Scientist: Our target is a prophage protein from Pectobacterium, possibly just one domain of it, and the binder is a nanobody.

The target sequence is: MNGQHLEVVTCVEHANVMNKQARAVLSMWLDSLSNEAQDEEEANLVAAVLSLVAGAINHLDKATEVRNAPTSTK

The starting nanobody is: EVQLVESGGGVVQPGRSLRLSCAASGFRIKYFSMHWVRQAPGKGLEWIGNILRDGSTSYNPSLKSLVTISRDDSTNTLYLQMNSLRAEDTAIYYCARSFDSRPGSDVSYLHSWGKGTLVTVSS

Here is the predicted structure of the unmutated complex.
Amino acid sequence: MNGQHLEVVTCVEHANVMNKQARAVLSMWLDSLSNEAQDEEEANLVAAVLSLVAGAINHLDKATEVRNAPTSTK
Amino acid sequence: EVQLVESGGGVVQPGRSLRLSCAASGFRIKYFSMHWVRQAPGKGLEWIGNILRDGSTSYNPSLKSLVTISRDDSTNTLYLQMNSLRAEDTAIYYCARSFDSRPGSDVSYLHSWGKGTLVTVSS
């Protein structure tokens, strides 16, 4: 594998780390909001952005072959 | 800490119904896509269906007439209702979370998984 390929994979992994940090912050933000009407609009907006960031993570995980599924065969 | 704990499994006779529960902690399920997946002995993972943030559901076409997914946001619990159980429904049943609103037929997109609950359909 040439140096350009390794460099691309490394950049993808770094971008994915940043996305996972963003997901953590968005999750904490969502958790801080109540279920009451005064927070409902904000919670829906945060959840929507969280969904987009998680989608990006899922694509990047697949590109680097990271999997989170259980592997039990009992 | 994100945790998913399935319960309600056990031994059940063919033709009977069973409802599985998935208690979630560390997050509020109303803001995520929640899924049920099963694994029969010696087989791969089989996606059962999901429920999205807006409450809409999608199901594996081969199971659609037999299963119903619901959730109770006030108790933070996901449910799987299974009817007319058959021996081939014997499996470990998992609940899982995804952030993505796409169908969960590709289980590799599921982020957090429970430990599973065993359902054995046997006479």

What is the site like?

Colleague: It is mostly helical, running from the target's Arg23 to Lys62, with a loop at Leu33, Ser34 and Asn35. We number each chain sequentially, without an antibody scheme. All the structures and binding changes here are computed, not measured. The starting nanobody has no reliable predicted placement on the target.

Scientist: Let's call the best design so far the template. What would you anticipate from glycine 104 to serine with leucine 110 to methionine, both in CDR3?

Colleague: A predicted improvement, so this variant becomes the template. The nanobody now takes a definite position, yet neither new residue touches the target consistently, so their contacts don't explain the gain.

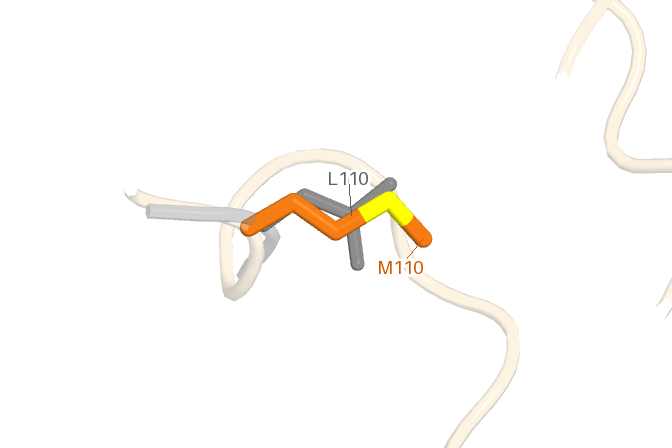
Leucine 110 to methionine, with old side chains gray, new ones orange and target residues blue, though none is near enough to appear here. Here and below, any dashes link polar atoms that lie close in one sampled model; only those that persist from model to model count as bonds in the text.

Scientist: Does aspartate 100 to tyrosine, in CDR3, undermine the template?

Colleague: Yes, predicted binding falls. The backbone of Asp100 hydrogen-bonds to the target's Ser51, while the variant can't be placed reliably. Tyrosine has the same backbone, so its bulk may be awkward in these surroundings.

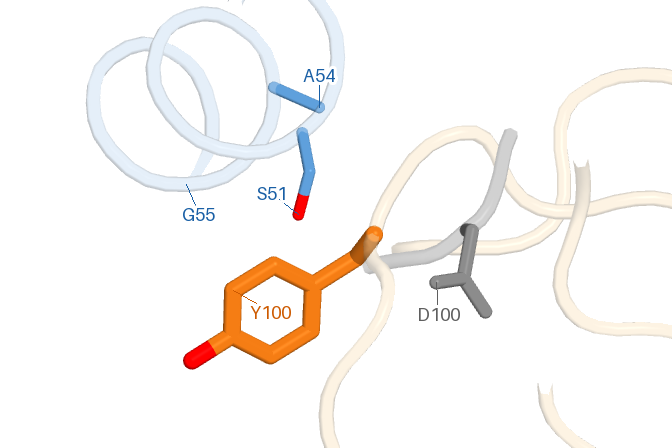
Aspartate 100 to tyrosine, beside the target's Ser51, Ala54 and Gly55.

Scientist: Does the variant with tyrosine 31 to arginine, in CDR1, bind more tightly?

Colleague: No, less tightly in the prediction. Tyr31 rests against the target's Leu30, Ala43, Asn44 and Ala47, and with arginine the docking becomes uncertain. That largely nonpolar patch probably suits a ring better than a flexible, charged chain.

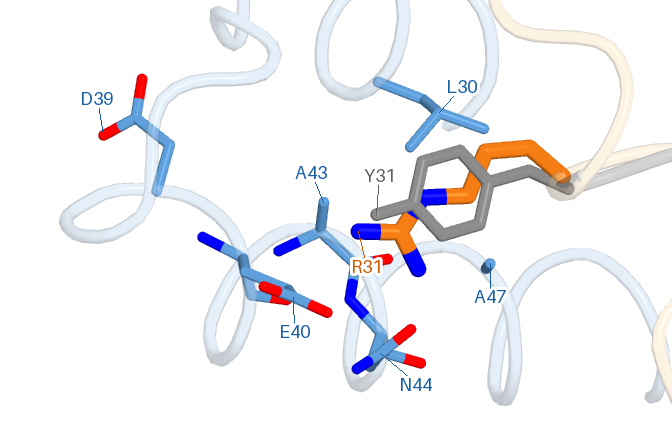
Tyrosine 31 to arginine, overlaid on the template's pose near the target's Leu30, Ala43, Asn44 and Ala47.

Scientist: Does serine 101 to aspartate with histidine 111 to glutamine, both in CDR3, reduce binding?

Colleague: No, computed binding holds, and the template stays. Ser101 touches the target's Ala54 and hydrogen-bonds to Asn58, whereas Asp101 bonds through its backbone to Ser51. Gln111 grazes the target's Arg23, where histidine has no steady partner. The binder's Asp100 trades its Ser51 bond for contact with Ala54 and Gly55, so gains and losses may cancel.

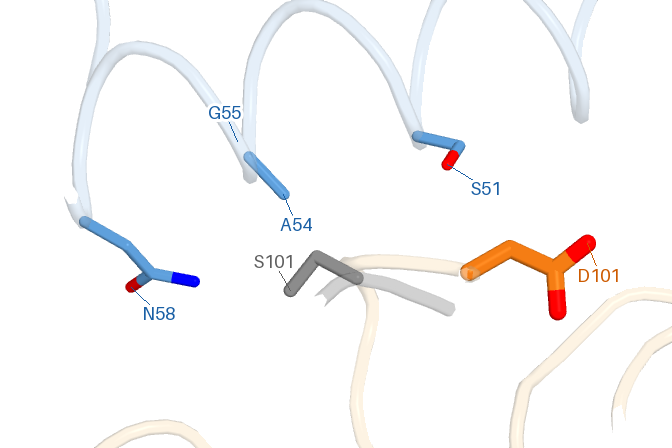
Serine 101 to aspartate, with the target's Ser51, Ala54, Gly55 and Asn58.

Scientist: What would you expect from tyrosine 31 to leucine plus arginine 53 to glycine, in CDR2?

Colleague: Expect much weaker binding, with no clear placement. The variant gives up both the ring on the target's Leu30 patch and the arginine lying against its Ala47. Either loss could matter.

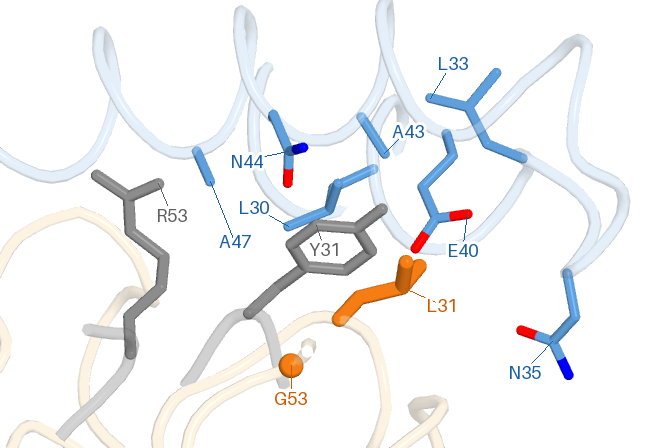
Tyrosine 31 to leucine and arginine 53 to glycine, near the target's Leu30, Ala43, Asn44 and Ala47.

Scientist: And if we try glycine 26 to serine and phenylalanine 27 to tryptophan, in CDR1?

Colleague: Essentially no predicted change, so we keep the template. The old residues only brush the target's Asp31, and the new ones make no lasting contact. This edge seems to contribute little in this pose.

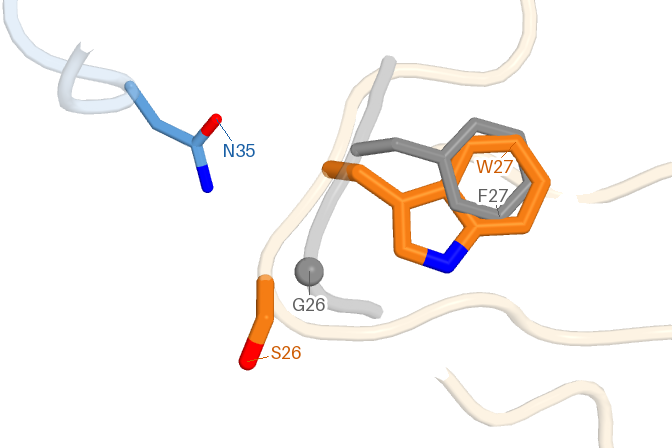
Glycine 26 to serine and phenylalanine 27 to tryptophan, overlaid in the variant's pose near the target's Asn35.

Scientist: Does glycine 26 to alanine with tyrosine 31 to valine undermine what the template does well?

Colleague: Yes, modelled binding drops, and the pose is no longer clear. Gly26 hardly reaches the target, so I suspect valine, which is nonpolar but probably too short to span the target's Leu30 and Ala47 as tyrosine does.

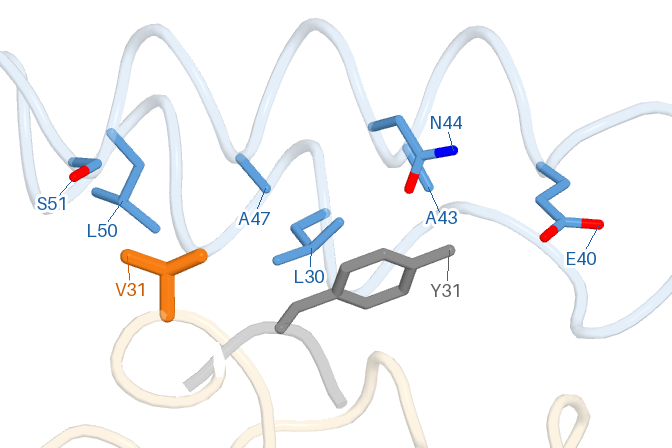
Tyrosine 31 to valine, with the target's Leu30, Ala43, Asn44 and Ala47.

Scientist: Does glycine 26 to histidine, with phenylalanine 99 to glutamate in CDR3, give tighter binding?

Colleague: No, it is predicted to be looser. Phe99 lies against the target's Arg23, Leu50 and Ala54, and the variant finds no settled position. Burying a charge beside leucine and alanine is probably costly, although histidine may share the blame.

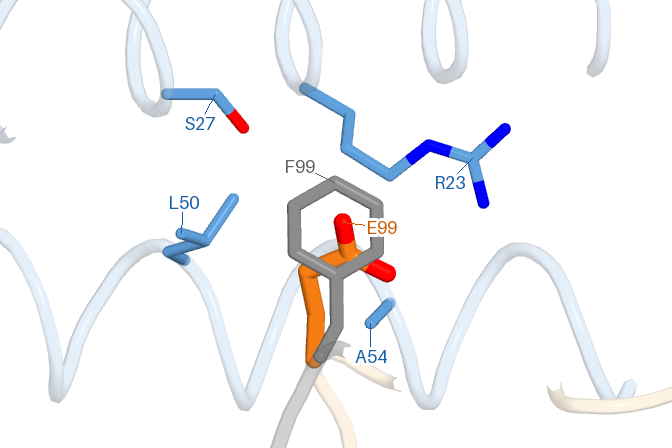
Phenylalanine 99 to glutamate, among the target's Arg23, Ser27, Leu50 and Ala54.

Scientist: Does arginine 53 to valine, with tyrosine 109 to histidine in CDR3, reduce binding?

Colleague: Yes, sharply, in the prediction. Arg53 meets the target's Ala47 and Tyr109 leans on its Asn58, while the variant has no dependable pose. The shorter replacements may fail to reach those partners.

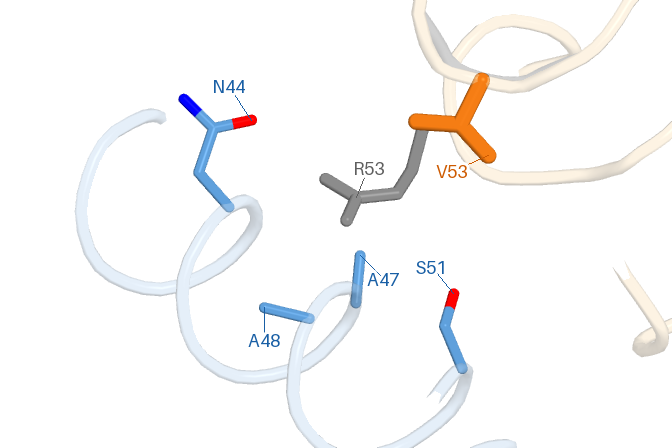
Arginine 53 to valine, overlaid on the template's pose by the target's Asn44, Ala47, Ala48 and Ser51.

Scientist: What should I expect from arginine 28 to threonine, in CDR1?

Colleague: Expect weaker binding. Arg28 hydrogen-bonds to the target's backbone at Leu30, Leu33 and Ser34 and rests against Asn35. Arginine is well suited to donating bonds to exposed carbonyls. Threonine probably can't reach them, and the placement becomes doubtful.

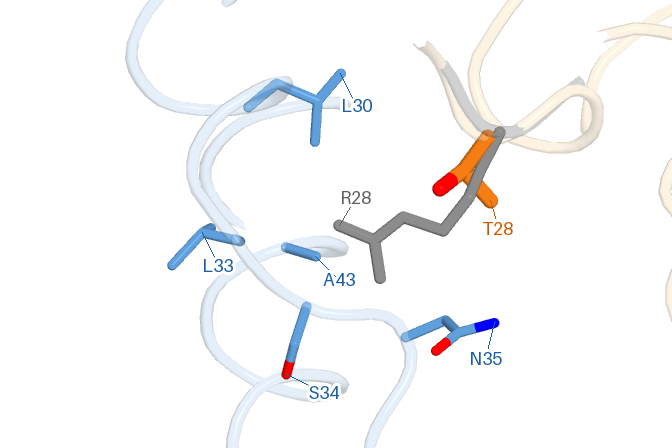
Arginine 28 to threonine, overlaid on the template's pose by the target's Leu30, Leu33, Ser34 and Asn35.

Scientist: What do you anticipate for arginine 53 to tyrosine with tyrosine 109 to serine?

Colleague: A large predicted decline. The contacts with the target's Ala47 and Asn58 give way to an uncertain pose. A bulky residue at 53 isn't sufficient here, but with Tyr109 changed too, we can't separate the effects.

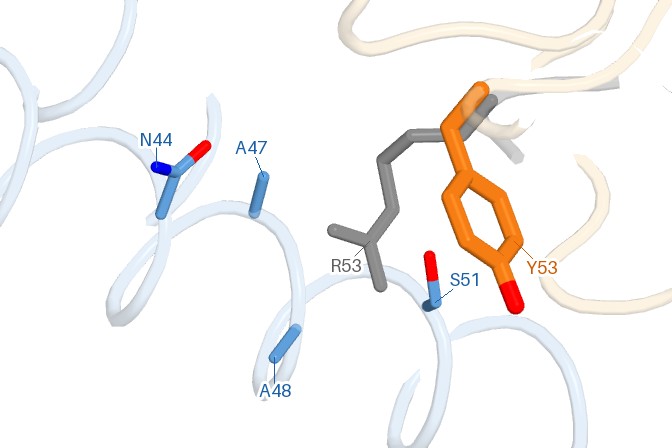
Arginine 53 to tyrosine, overlaid on the template's pose near the target's Asn44, Ala47, Ala48 and Ser51.

Scientist: Does arginine 28 to isoleucine with serine 101 to threonine set the template back?

Colleague: Yes, computed binding is weaker, with no firm placement. Isoleucine's side chain can't replace arginine's hydrogen bonds to the target's loop. Threonine keeps a hydroxyl like the one serine offers the target's Asn58, so position 28 is the likelier cause.

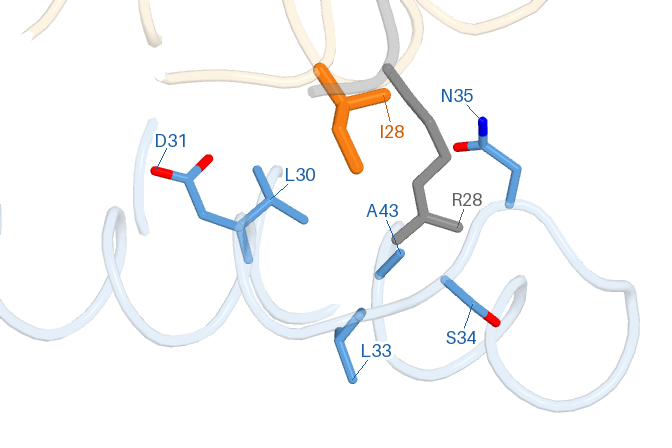
Arginine 28 to isoleucine, with the target's Leu30, Leu33, Ser34 and Asn35.

Scientist: Does phenylalanine 32 to tyrosine, in CDR1, with aspartate 100 to isoleucine bind more tightly?

Colleague: No, about as tightly by prediction, so the template stands. Tyr32 keeps phenylalanine's contact with the target's Leu30, adds Leu50, and hydrogen-bonds to Asp31 and the Ser27 backbone. Ile100 touches the target's Ala54 instead of bonding to Ser51. But the nanobody shifts, taking its Tyr31 and Arg53 off the target's Ala47, which may offset the gains.

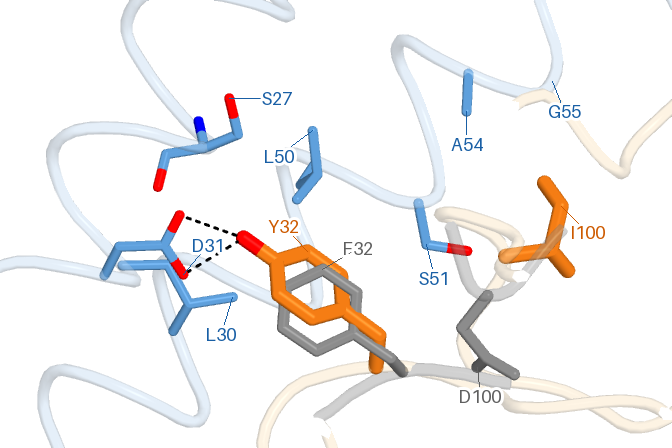
Phenylalanine 32 to tyrosine and aspartate 100 to isoleucine, with the target's Ser27, Leu30, Asp31, Leu50 and Ala54.

Scientist: Does phenylalanine 27 to asparagine, with arginine 102 to glutamine in CDR3, reduce binding?

Colleague: Yes, predicted binding falls, and the docking turns unreliable. Phe27 only skims the target's Asp31, as Arg102 does its Asn58, so the contacts don't account for the loss.

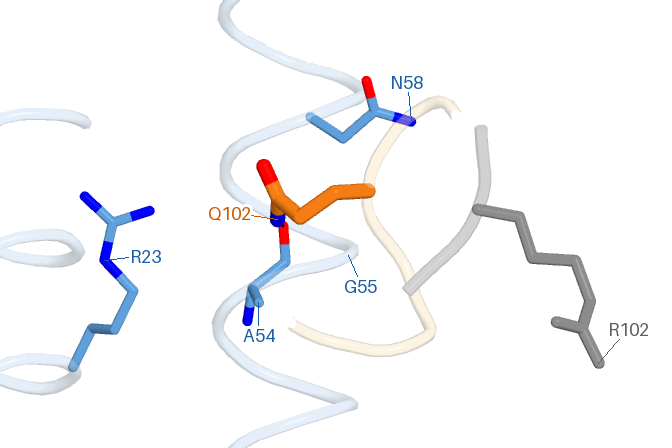
Arginine 102 to glutamine, near the target's Arg23, Ala54, Gly55 and Asn58.

Scientist: What would you expect from phenylalanine 32 to serine with aspartate 100 to tyrosine?

Colleague: Expect much stronger binding, and this becomes the template. Ser32 only grazes the target's Leu30, where phenylalanine sits snugly, and Tyr100 lies on the target's Gly55, whose lack of a side chain leaves room for a ring. The pose shifts, giving up some contact with the target's Ala47 and Ala54. In return, the binder's Phe27 settles on Asp31, its Lys30 meets Asn35, and its Tyr31 hydrogen-bonds to the Ser34 backbone. Since Tyr100 alone is unfavorable, the smaller residue at 32 may permit a pose that accommodates it, though Ser32 is never tried alone.

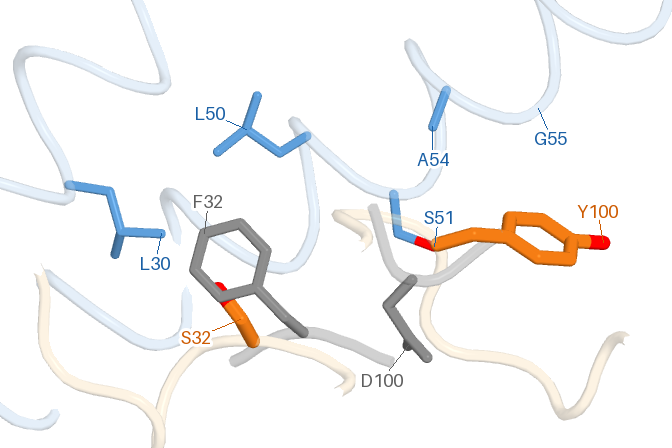
Phenylalanine 32 to serine and aspartate 100 to tyrosine, with the target's Leu30, Leu50, Ser51, Ala54 and Gly55.

Scientist: What outcome do you anticipate for serine 32 to valine with methionine 110 to glutamine?

Colleague: A steep decline in modelled binding. Valine brushes the target's Leu30 just as serine does, and position 110 still has no steady partner. The binder's Asp106 loses a hydrogen bond to the target's Asn58, while Arg28 gains one to Asn35. Such modest changes don't explain so large a drop.

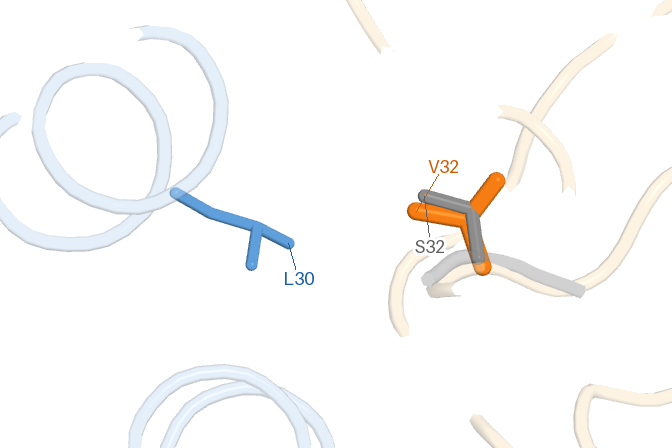
Serine 32 to valine, beside the target's Leu30.

Scientist: Does tyrosine 100 to aspartate with methionine 110 to phenylalanine undermine the template?

Colleague: Yes, severely, as predicted. Asp100 reaches the target's Ala54 and Asn58 in place of Gly55, while Phe110, like methionine, makes no stable contact. The nanobody moves, and its Lys30 and Tyr31 lose their hold on the target's loop. That fits Tyr100 supporting the pose, although Phe110 may also hurt.

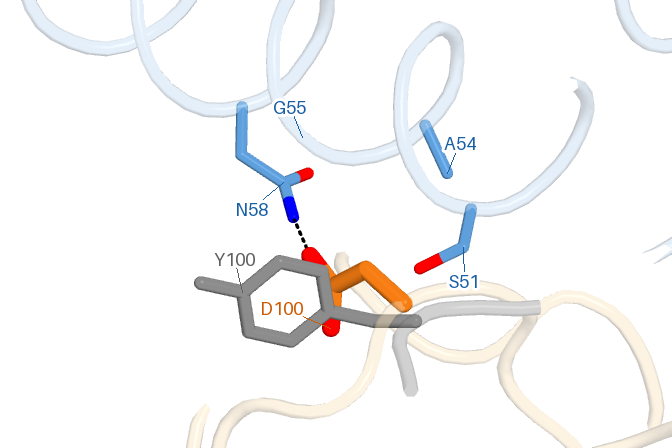
Tyrosine 100 to aspartate, with the target's Ser51, Ala54, Gly55 and Asn58.

Scientist: Does serine 101 to aspartate, on its own, give tighter binding?

Colleague: Yes, tighter in the prediction, and we keep it. Asp101 retains the backbone hydrogen bond to the target's Ser51 but loses serine's side-chain bond. The binder's Tyr31 gains contact with Asn44, and its Tyr109 leaves Ala54. These contacts give no clear reason for the gain. The same mutation is neutral alongside Gln111 on the earlier template, so context seems to matter.

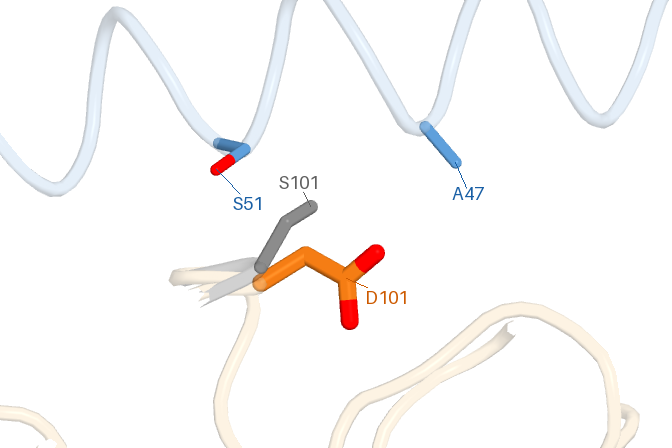
Serine 101 to aspartate, near the target's Ala47 and Ser51.

Scientist: Which design is best overall?

Colleague: That one, with a confidently modelled interface and far better predicted binding than the start. It carries phenylalanine 32 to serine, aspartate 100 to tyrosine, serine 101 to aspartate, glycine 104 to serine and leucine 110 to methionine.

Its sequence is: EVQLVESGGGVVQPGRSLRLSCAASGFRIKYSSMHWVRQAPGKGLEWIGNILRDGSTSYNPSLKSLVTISRDDSTNTLYLQMNSLRAEDTAIYYCARSFYDRPSSDVSYMHSWGKGTLVTVSS

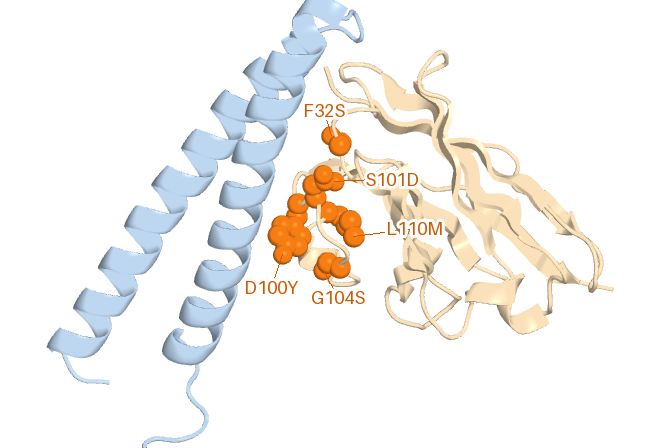
The final complex, with the target pale blue, the binder pale orange and side chains that differ from the start as orange spheres.

Scientist: So what does this target want from a binder?

Colleague: The predictions favor aromatic rings against its helices: the binder's Tyr31 on Leu30, Ala43 and Asn44, its Phe99 on Arg23, Ser27 and Leu50, and its Tyr100 on Gly55, paired with a small serine at 32. In that setting, they prefer aspartate at 101, with its backbone bonded to the target's Ser51.

Polar contacts surround the rings. The binder's Arg28 and Lys30 meet the target's Asn35, and its Ser108 and Tyr109 hydrogen-bond to Asn58. Its Arg97 and Asp106 form salt bridges with the target's Asp31 and Lys62, though no variant tests those.

The predictions argue against replacing the binder's Tyr31, shortening Arg28, or introducing Tyr100 while Phe32 remains. Less directly, paired mutations warn against a charge at 99 and against replacing Arg53, Tyr109 or Met110. Above all, they favor side chains that suit the same pose, since a new contact can come at the cost of others.